The target was a blue (type 1) copper domain-containing protein from Nitrososphaerota, or possibly one domain of it. Its binding site consisted almost entirely of loops and was rich in nonpolar side chains.

Target sequence: MEEAPMEEAPMEEAPMEPETVEVSIPKGTSTPGCEANEKCFIPSTVTTSVGSTVIWTNDDSAAHTVTSGTAVNGPDGVFDSSILMSGKTFEHTFDEAGSYDYFCVVHPWMTGKVIVV

Starting nanobody (VHH) sequence: QVQLVESGGGLVQAGGSLRLSCAASGATSTLLIVTWFRQAPGKEREFVAAVWWKTGVTTYLPSVKGRFTISRDNAKNTVYLQMSSLKPEDTAVYYCGGFGRLGESSPREKMYWGQGTQVTVSS

Co-folded model of the target and the binder:
């Protein structure tokens, strides 16, 4: 269990190796409300290592997208699932460190973030 | 608050064209994205196209890309959906949706909906 947020402690955790991280789009997210508690994507913030793959599963009945960028600025072109139907998955492998905001174009209140270190 | 009113629907033969309009009024400065959705009988509401209010960036449902064009007229606070090469499967009630903040200082967002305009494409 990740216990602490980033505290600037030198290498307090083991060196990170590439991993596969799963994110769910849960049922009921096509109606506003999930954003109040950052539960539109679960987990809403993923911290992982360079080379890791994140897999999103649409566990809702409505179609969604996983689109890098923000609702304010629009898609930024780093990744985009396009229309992701119920039960389908989308994967992206992060080869560069950085902070990657993403959202659902269909339901723009749905936001998430991947932090790659 | 924002109000959205659709117009321009009607009956058209396959292969024909229609232009839908979505007129926005009220606190339109709070809008971020204007989106066209459609709903055929017995089906869930389906995303068609979106335009970003300030930048004009657009995105489309793949099955309509190349046939439909969404655009915004900043001076008229109106978003258009130009539909060409219409097919019977495009038959639906078309809704304009607006995503924005509840107020200029509010952290909360809201979807605003119009009442819909019927598009019927006959074979």
């Amino acid at each position: 269990m990740e216990e602490a947020p980033m505290e600037e402690a030198p290498m307090e955790e083991a060196p990170m190796e590439p991993e596969t991280v799963e994110v769910s789009i849960p049922k009921g997210t096509s109606t506003p409300g999930c954003e109040a508690n950052e539960k539109c994507f679960i987990p809403s913030t993923v911290t992982t290592s360079v080379g890791s793959t994140v897999i999103w599963t649409n566990d809702d009945s409505a179609a969604h997208t996983v689109t890098s960028g923000t609702a304010v600025n629009g898609p930024d072109g780093v990744f985009d699932s396009s229309i992701l139907m119920s039960g389908k998955t989308f994967e992206h492998t992060f080869d560069e460190a950085g902070s990657y905001d993403y959202f659902c174009v269909v339901h723009p209140w749905m936001t998430g973030k991947v932090i790659v270190v | 608050q924002v109000q959205l009113v659709e117009s321009g629907g009607g009956l058209v033969q396959a292969g024909g064209s229609l232009r839908l309009s979505c007129a926005a009024s009220g606190a339109t400065s709070t809008l971020l994205i204007v989106t066209w959705f459609r709903q055929a009988p017995g089906k869930e509401r389906e995303f068609v196209a979106a335009v970003w209010w300030k930048t004009g960036v657009t995105t489309y449902l793949p099955s309509v890309k190349g046939r439909f064009t969404i655009s915004r007229d900043n001076a008229k606070n109106t978003v258009y959906l130009q539909m060409s090469s219409l097919k019977p499967e495009d038959t639906a009630v078309y809704y304009c949706g607006g995503f924005g903040r509840l107020g200029e200082s509010s952290p909360r967002e809201k979807m605003y909906w119009g009442q819909g305009t019927q598009v019927t494409v006959s074979s």

Residues are numbered sequentially along each chain, without an antibody scheme. Every structure and outcome here was computed, with designs judged by their predicted interfaces and never by experiment.

Initially, the binder's Leu32 and Ile33, in CDR1, lay against target Val72 and target Ala71 and Pro108, respectively. Trp52, in CDR2, hydrogen-bonded to the target's Ala71 backbone and covered its Gly74, Pro75, Phe103 and Val105. Phe99, in CDR3, met target Pro108 and Trp109. Each design was made from, and compared with, the best so far, called the parent.

## Design 1

With arginine in place of Leu32 and threonine in place of Phe99, the binder ranked far worse. No reliable pose emerged. Both mutations put polar groups where hydrophobic side chains had met the target, which may have suited that surface poorly.

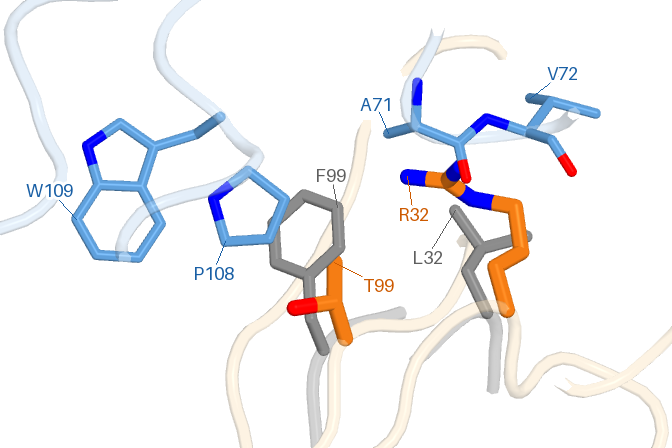
Arg32 and Thr99 are shown in orange, the old side chains in gray, and target Ala71, Val72, Pro108 and Trp109 in blue. Dashes in these pictures mark polar contacts in a single prediction; a bond that most other predictions lack is treated as absent in the text.

## Design 2

Phenylalanine in place of Leu32 and methionine in place of Phe99 lowered predicted affinity. Both new side chains kept their predecessors' partners, but binder Ile33 lost target Ala71. Staying hydrophobic was apparently insufficient, suggesting that shape also mattered.

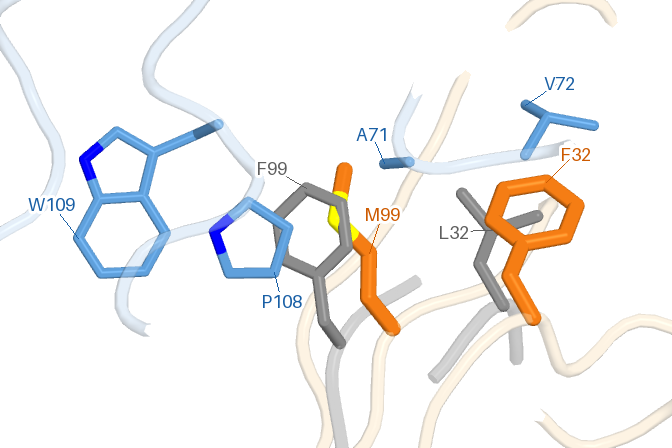
The mutations to Phe32 and Met99 appear with target Ala71, Val72, Pro108 and Trp109.

## Design 3

Isoleucine in place of Phe99, with leucine in place of Glu109 in CDR3, gave a far poorer predicted binder. The complex could not be modelled with confidence. Glu109 had made no consistent contact, so the loss of the ring at 99 was the likelier cause.

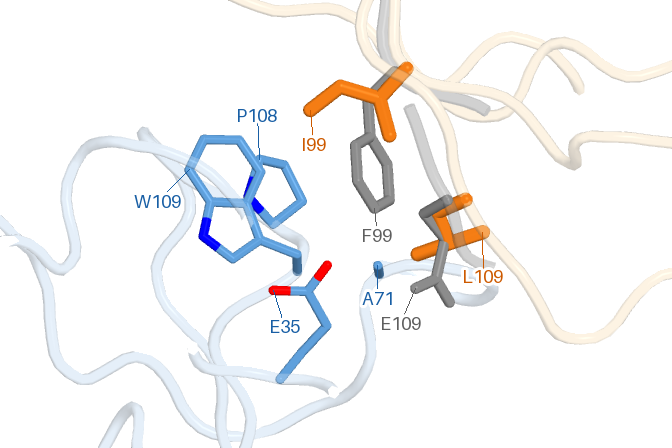
The variant with Ile99 and Leu109 is laid onto the parent's pose beside target Glu35, Ala71, Pro108 and Trp109.

## Design 4

The predicted effect of alanine in place of Leu32 and leucine in place of Phe99 was strongly negative. The binder's placement became uncertain. Both side chains were smaller and may have covered too little of target Val72, Pro108 and Trp109.

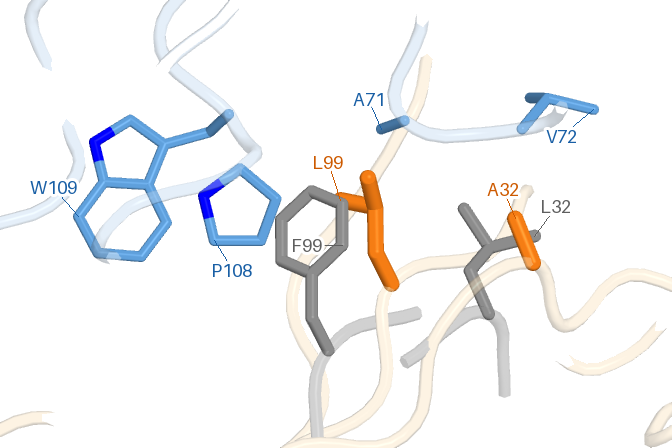
Ala32 and Leu99 replace the parent's residues near target Ala71, Val72, Pro108 and Trp109.

## Design 5

A design carrying isoleucine in place of Trp52 and methionine in place of Phe99 ranked far worse. It left no dependable pose to inspect. Isoleucine, however, lacks both the broad ring of tryptophan and the ring NH that can donate a hydrogen bond.

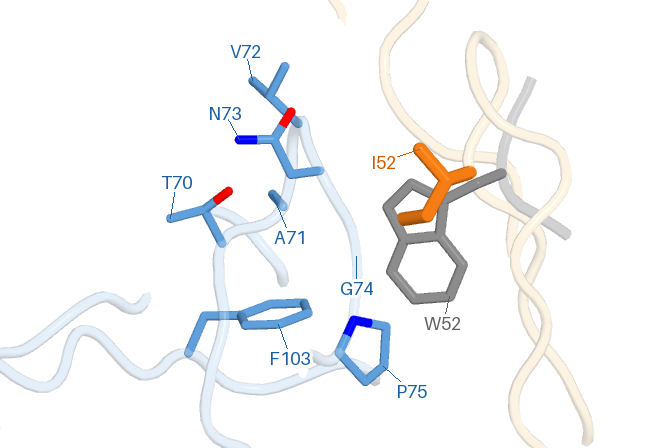
Isoleucine in place of Trp52 is shown with target Thr70, Ala71, Val72, Asn73, Gly74, Pro75 and Phe103.

## Design 6

Predicted affinity was far lower with isoleucine in place of Leu32 and asparagine in place of Phe99. The binding geometry was unresolved. The first mutation was conservative, so the small polar amide, replacing a ring beside target Trp109, seemed the greater disturbance.

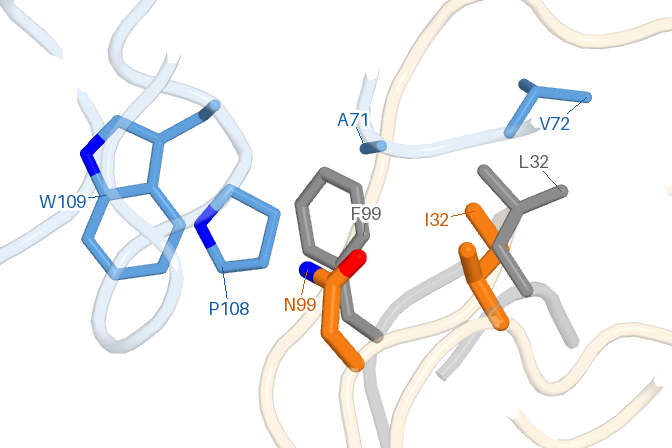
The new Ile32 and Asn99 are drawn with target Ala71, Val72, Pro108 and Trp109.

## Design 7

Phenylalanine in place of Leu32 and glycine in place of Phe99 made a much poorer predicted binder. No convincing pose was found. This design differed from design 2 only at 99, so methionine there was better tolerated than having no side chain.

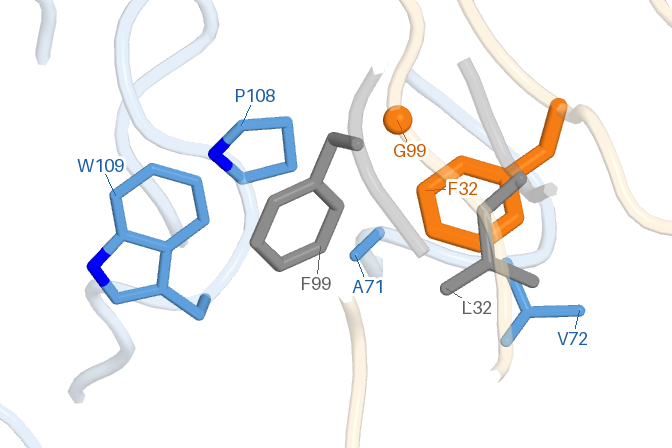
The mutations to Phe32 and Gly99 are shown beside target Ala71, Val72, Pro108 and Trp109.

## Design 8

With tyrosine in place of both Leu32 and Lys110, the binder ranked far better and became the parent. Tyr32 reached target Ala71 as well as Val72, and binder Phe99 also gained contact with that alanine. Position 110, in CDR3, made no lasting contact before or after. Closer packing around the target loop was a plausible explanation, although the two mutations were not separated.

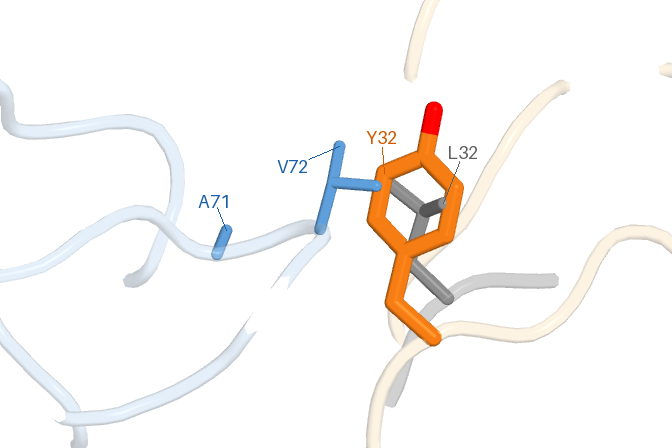
Tyrosine in place of Leu32 appears with target Ala71 and Val72.

## Design 9

Glycine in place of Tyr32 and phenylalanine in place of Trp52 had a strongly negative predicted effect. Gly32 lost target Val72 and only grazed Ala71. Phe52 kept the tryptophan's packing partners but, having no side-chain donor, lost the hydrogen bond. The binder shifted, and its framework Phe47 parted from target Val105.

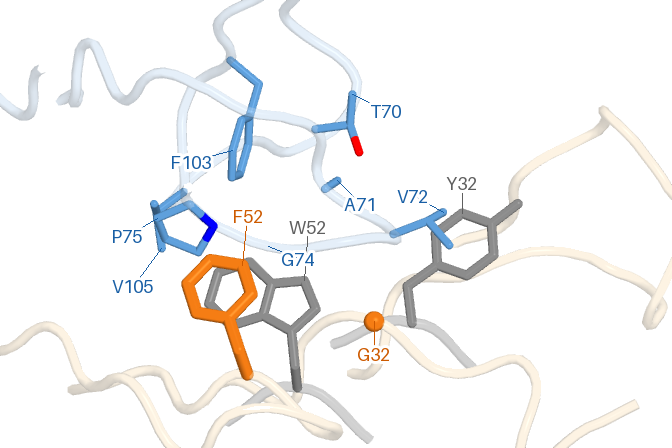
The new Phe52 and Gly32 are shown with target Thr70, Ala71, Val72, Gly74, Pro75, Phe103 and Val105.

## Design 10

Tyrosine in place of Trp52 and tryptophan in place of Phe99 gave far lower predicted affinity. Both rings kept most partners but lost target Ala71, including the hydrogen bond from position 52. Binder Phe47, Leu61 and Met111 also lost target Val105, Ile83 and Trp109, respectively. Aromatic residues were apparently not freely interchangeable here.

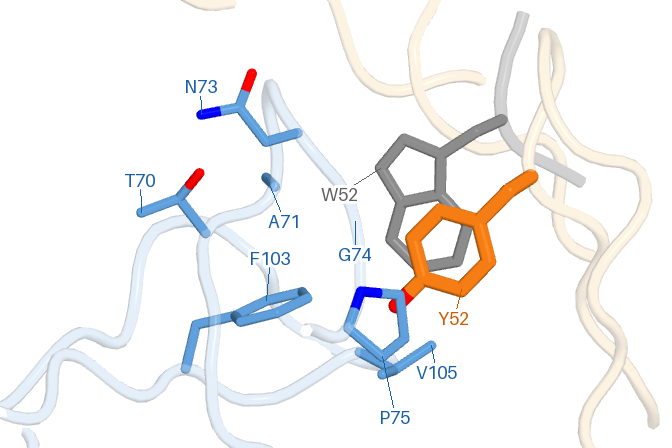
Tyrosine in place of Trp52 is drawn with target Thr70, Ala71, Asn73, Gly74, Pro75, Phe103 and Val105.

## Design 11

With threonine in place of both Ile33 and Ala50, the design ranked worse. Thr33 only brushed target Ala71 and Pro108, where isoleucine had packed, and binder Pro62 lost target Ile83. Thr50, in CDR2, made fuller contact with target Val105, which seemingly did not compensate.

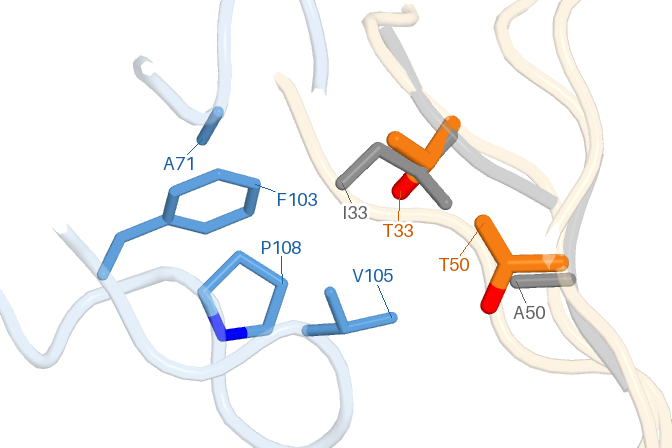
The mutations to Thr33 and Thr50 appear with target Ala71, Phe103, Val105 and Pro108.

## Design 12

Leucine in place of Trp53 and threonine in place of Val57, both in CDR2, raised predicted affinity and were carried forward. The contacts did not explain why. Before and after, position 53 had no stable partner and position 57 only skimmed target Pro75.

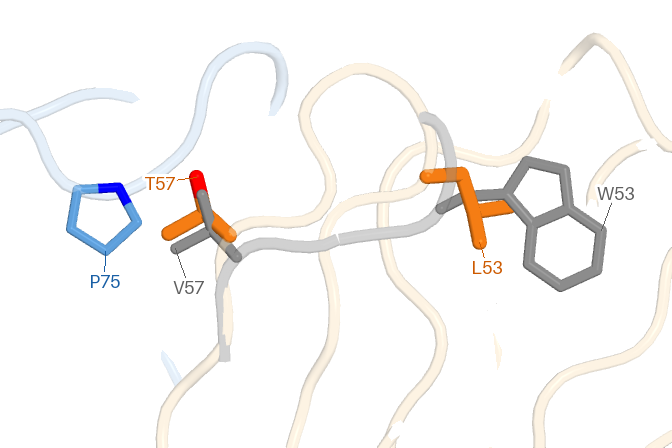
The new Thr57 and Leu53 are shown with target Pro75.

## Design 13

The predicted effect of leucine in place of Tyr32 and proline in place of Glu109 was negative. Pro109 gained contact with target Glu35, and Leu32 kept target Val72, but positions 32 and 99 both lost target Ala71. This undid the contacts gained in design 8, supporting a role for the tyrosine.

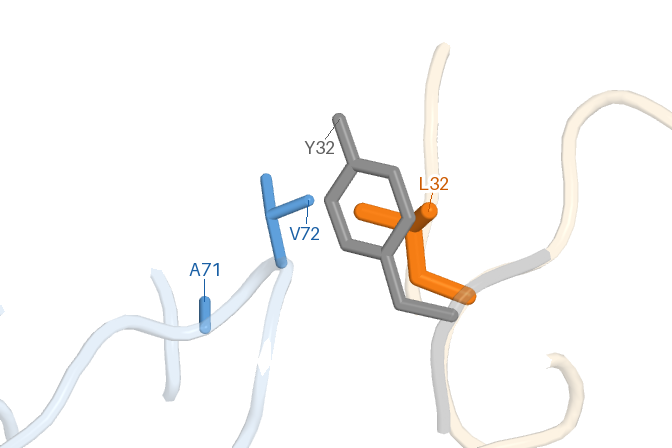
Leucine in place of Tyr32 is drawn beside target Ala71 and Val72.

## Design 14

Histidine in place of Tyr32 and isoleucine in place of Thr57 left predicted affinity about the same, and the parent was retained. His32 kept target Val72 but lost Ala71, while Ile57 rested more fully on target Pro75. The changes may have cancelled, or histidine's ring may have been an adequate substitute.

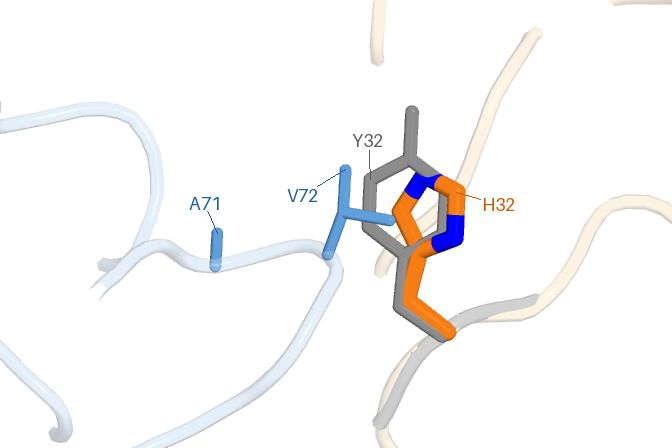
Histidine in place of Tyr32 appears with target Ala71 and Val72.

## Design 15

Arginine in place of Tyr32 and methionine in place of Phe99 produced a far poorer predicted binder. Arg32 scarcely reached target Val72. Met99 still met target Pro108 and Trp109, but binder positions 32, 33 and 99 all lost target Ala71. The flexible chains probably enclosed this loop less well than the rings had.

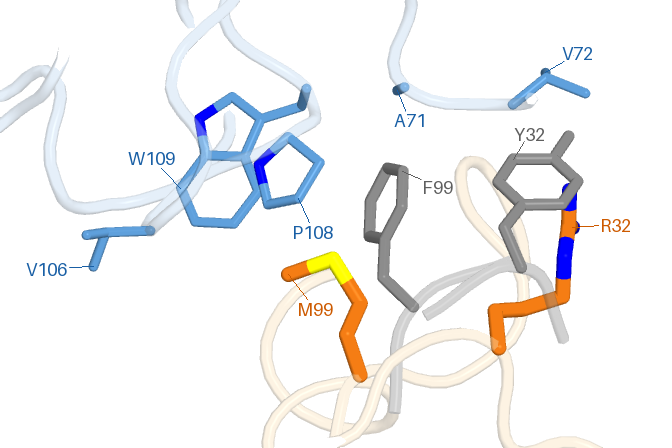
The mutations to Met99 and Arg32 are shown with target Ala71, Val72, Val106, Pro108 and Trp109.

## Design 16

With alanine in place of Thr57 and isoleucine in place of Phe99, the binder ranked far worse. Position 57 remained in marginal contact with target Pro75. Ile99 kept only target Pro108, while binder Ile33 lost target Ala71 and binder Met111 lost target Trp109. This suggested that Phe99 had also supported its neighbours' packing.

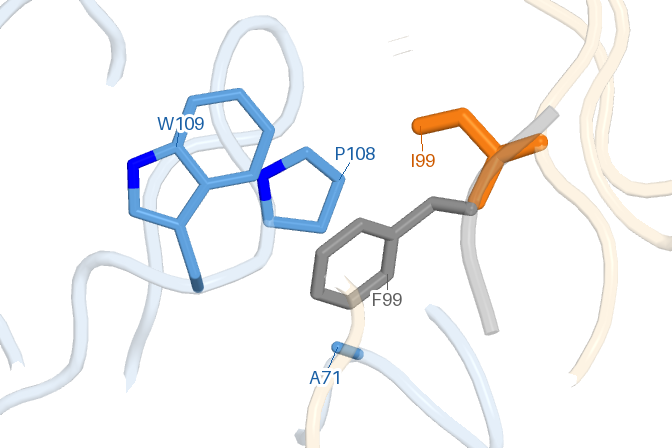
Isoleucine in place of Phe99 is drawn with target Ala71, Pro108 and Trp109.

## Design 17

Tyrosine in place of both Thr59 and Met111 gave higher predicted affinity, and both mutations were kept. Thr59, in CDR2, had hardly reached target Val105. The longer Tyr59 lay against target Thr65, Asp80 and Val105 and hydrogen-bonded to Asp80, a dual role suited to a ring bearing a hydroxyl. Tyr111, in CDR3, retained target Trp109. The new contacts pointed to Tyr59, although neither mutation was tested alone.

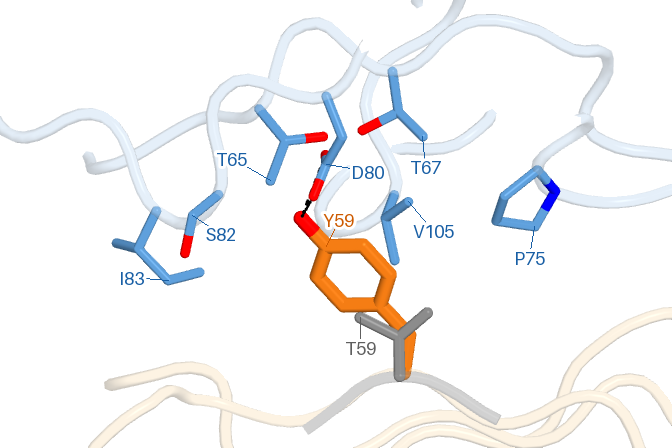
Tyrosine in place of Thr59 appears with target Thr65, Thr67, Pro75, Asp80, Ser82, Ile83 and Val105.

## The resulting nanobody

Design 17 was the best overall, ranking far better than the start with a confidently predicted interface. Its mutated residues were Tyr32, Leu53, Thr57, Tyr59, Tyr110 and Tyr111.

Final sequence: QVQLVESGGGLVQAGGSLRLSCAASGATSTLYIVTWFRQAPGKEREFVAAVWLKTGTTYYLPSVKGRFTISRDNAKNTVYLQMSSLKPEDTAVYYCGGFGRLGESSPREYYYWGQGTQVTVSS

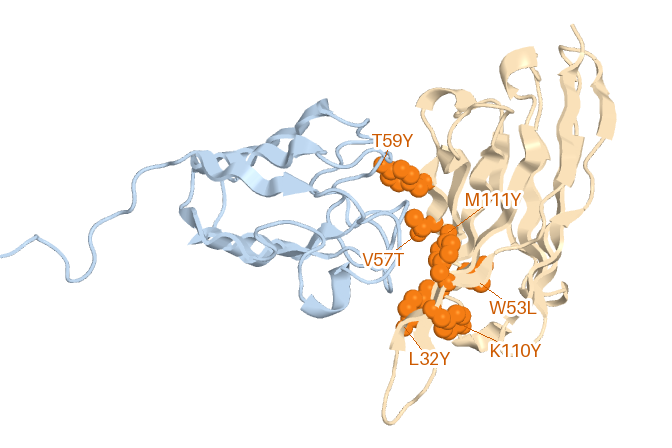
The whole complex is shown with the target in pale blue, the binder in pale orange and the side chains that differ from the start as orange spheres.

The predictions favored a binder that covered the target's nonpolar loops with particular rings: tryptophan at 52, for broad packing and a hydrogen bond to the target's Ala71 backbone, and phenylalanine at 99, against target Pro108 and Trp109. Around these they favored tyrosine, or perhaps histidine, at 32 beside target Val72, isoleucine at 33, tyrosine at 59 reaching target Asp80, and tyrosine at 111 on target Trp109. The binder's framework Phe37, Phe47 and Leu61 completed the hydrophobic face over target Val105, Val106 and Ile83.

Because mutations came in pairs, these individual preferences remained inferences. Still, every design that replaced Trp52 or Phe99 ranked lower, even with other aromatic residues. The predictions favored leaving both intact and avoiding a tiny or charged side chain at 32 or a smaller, polar one at 33.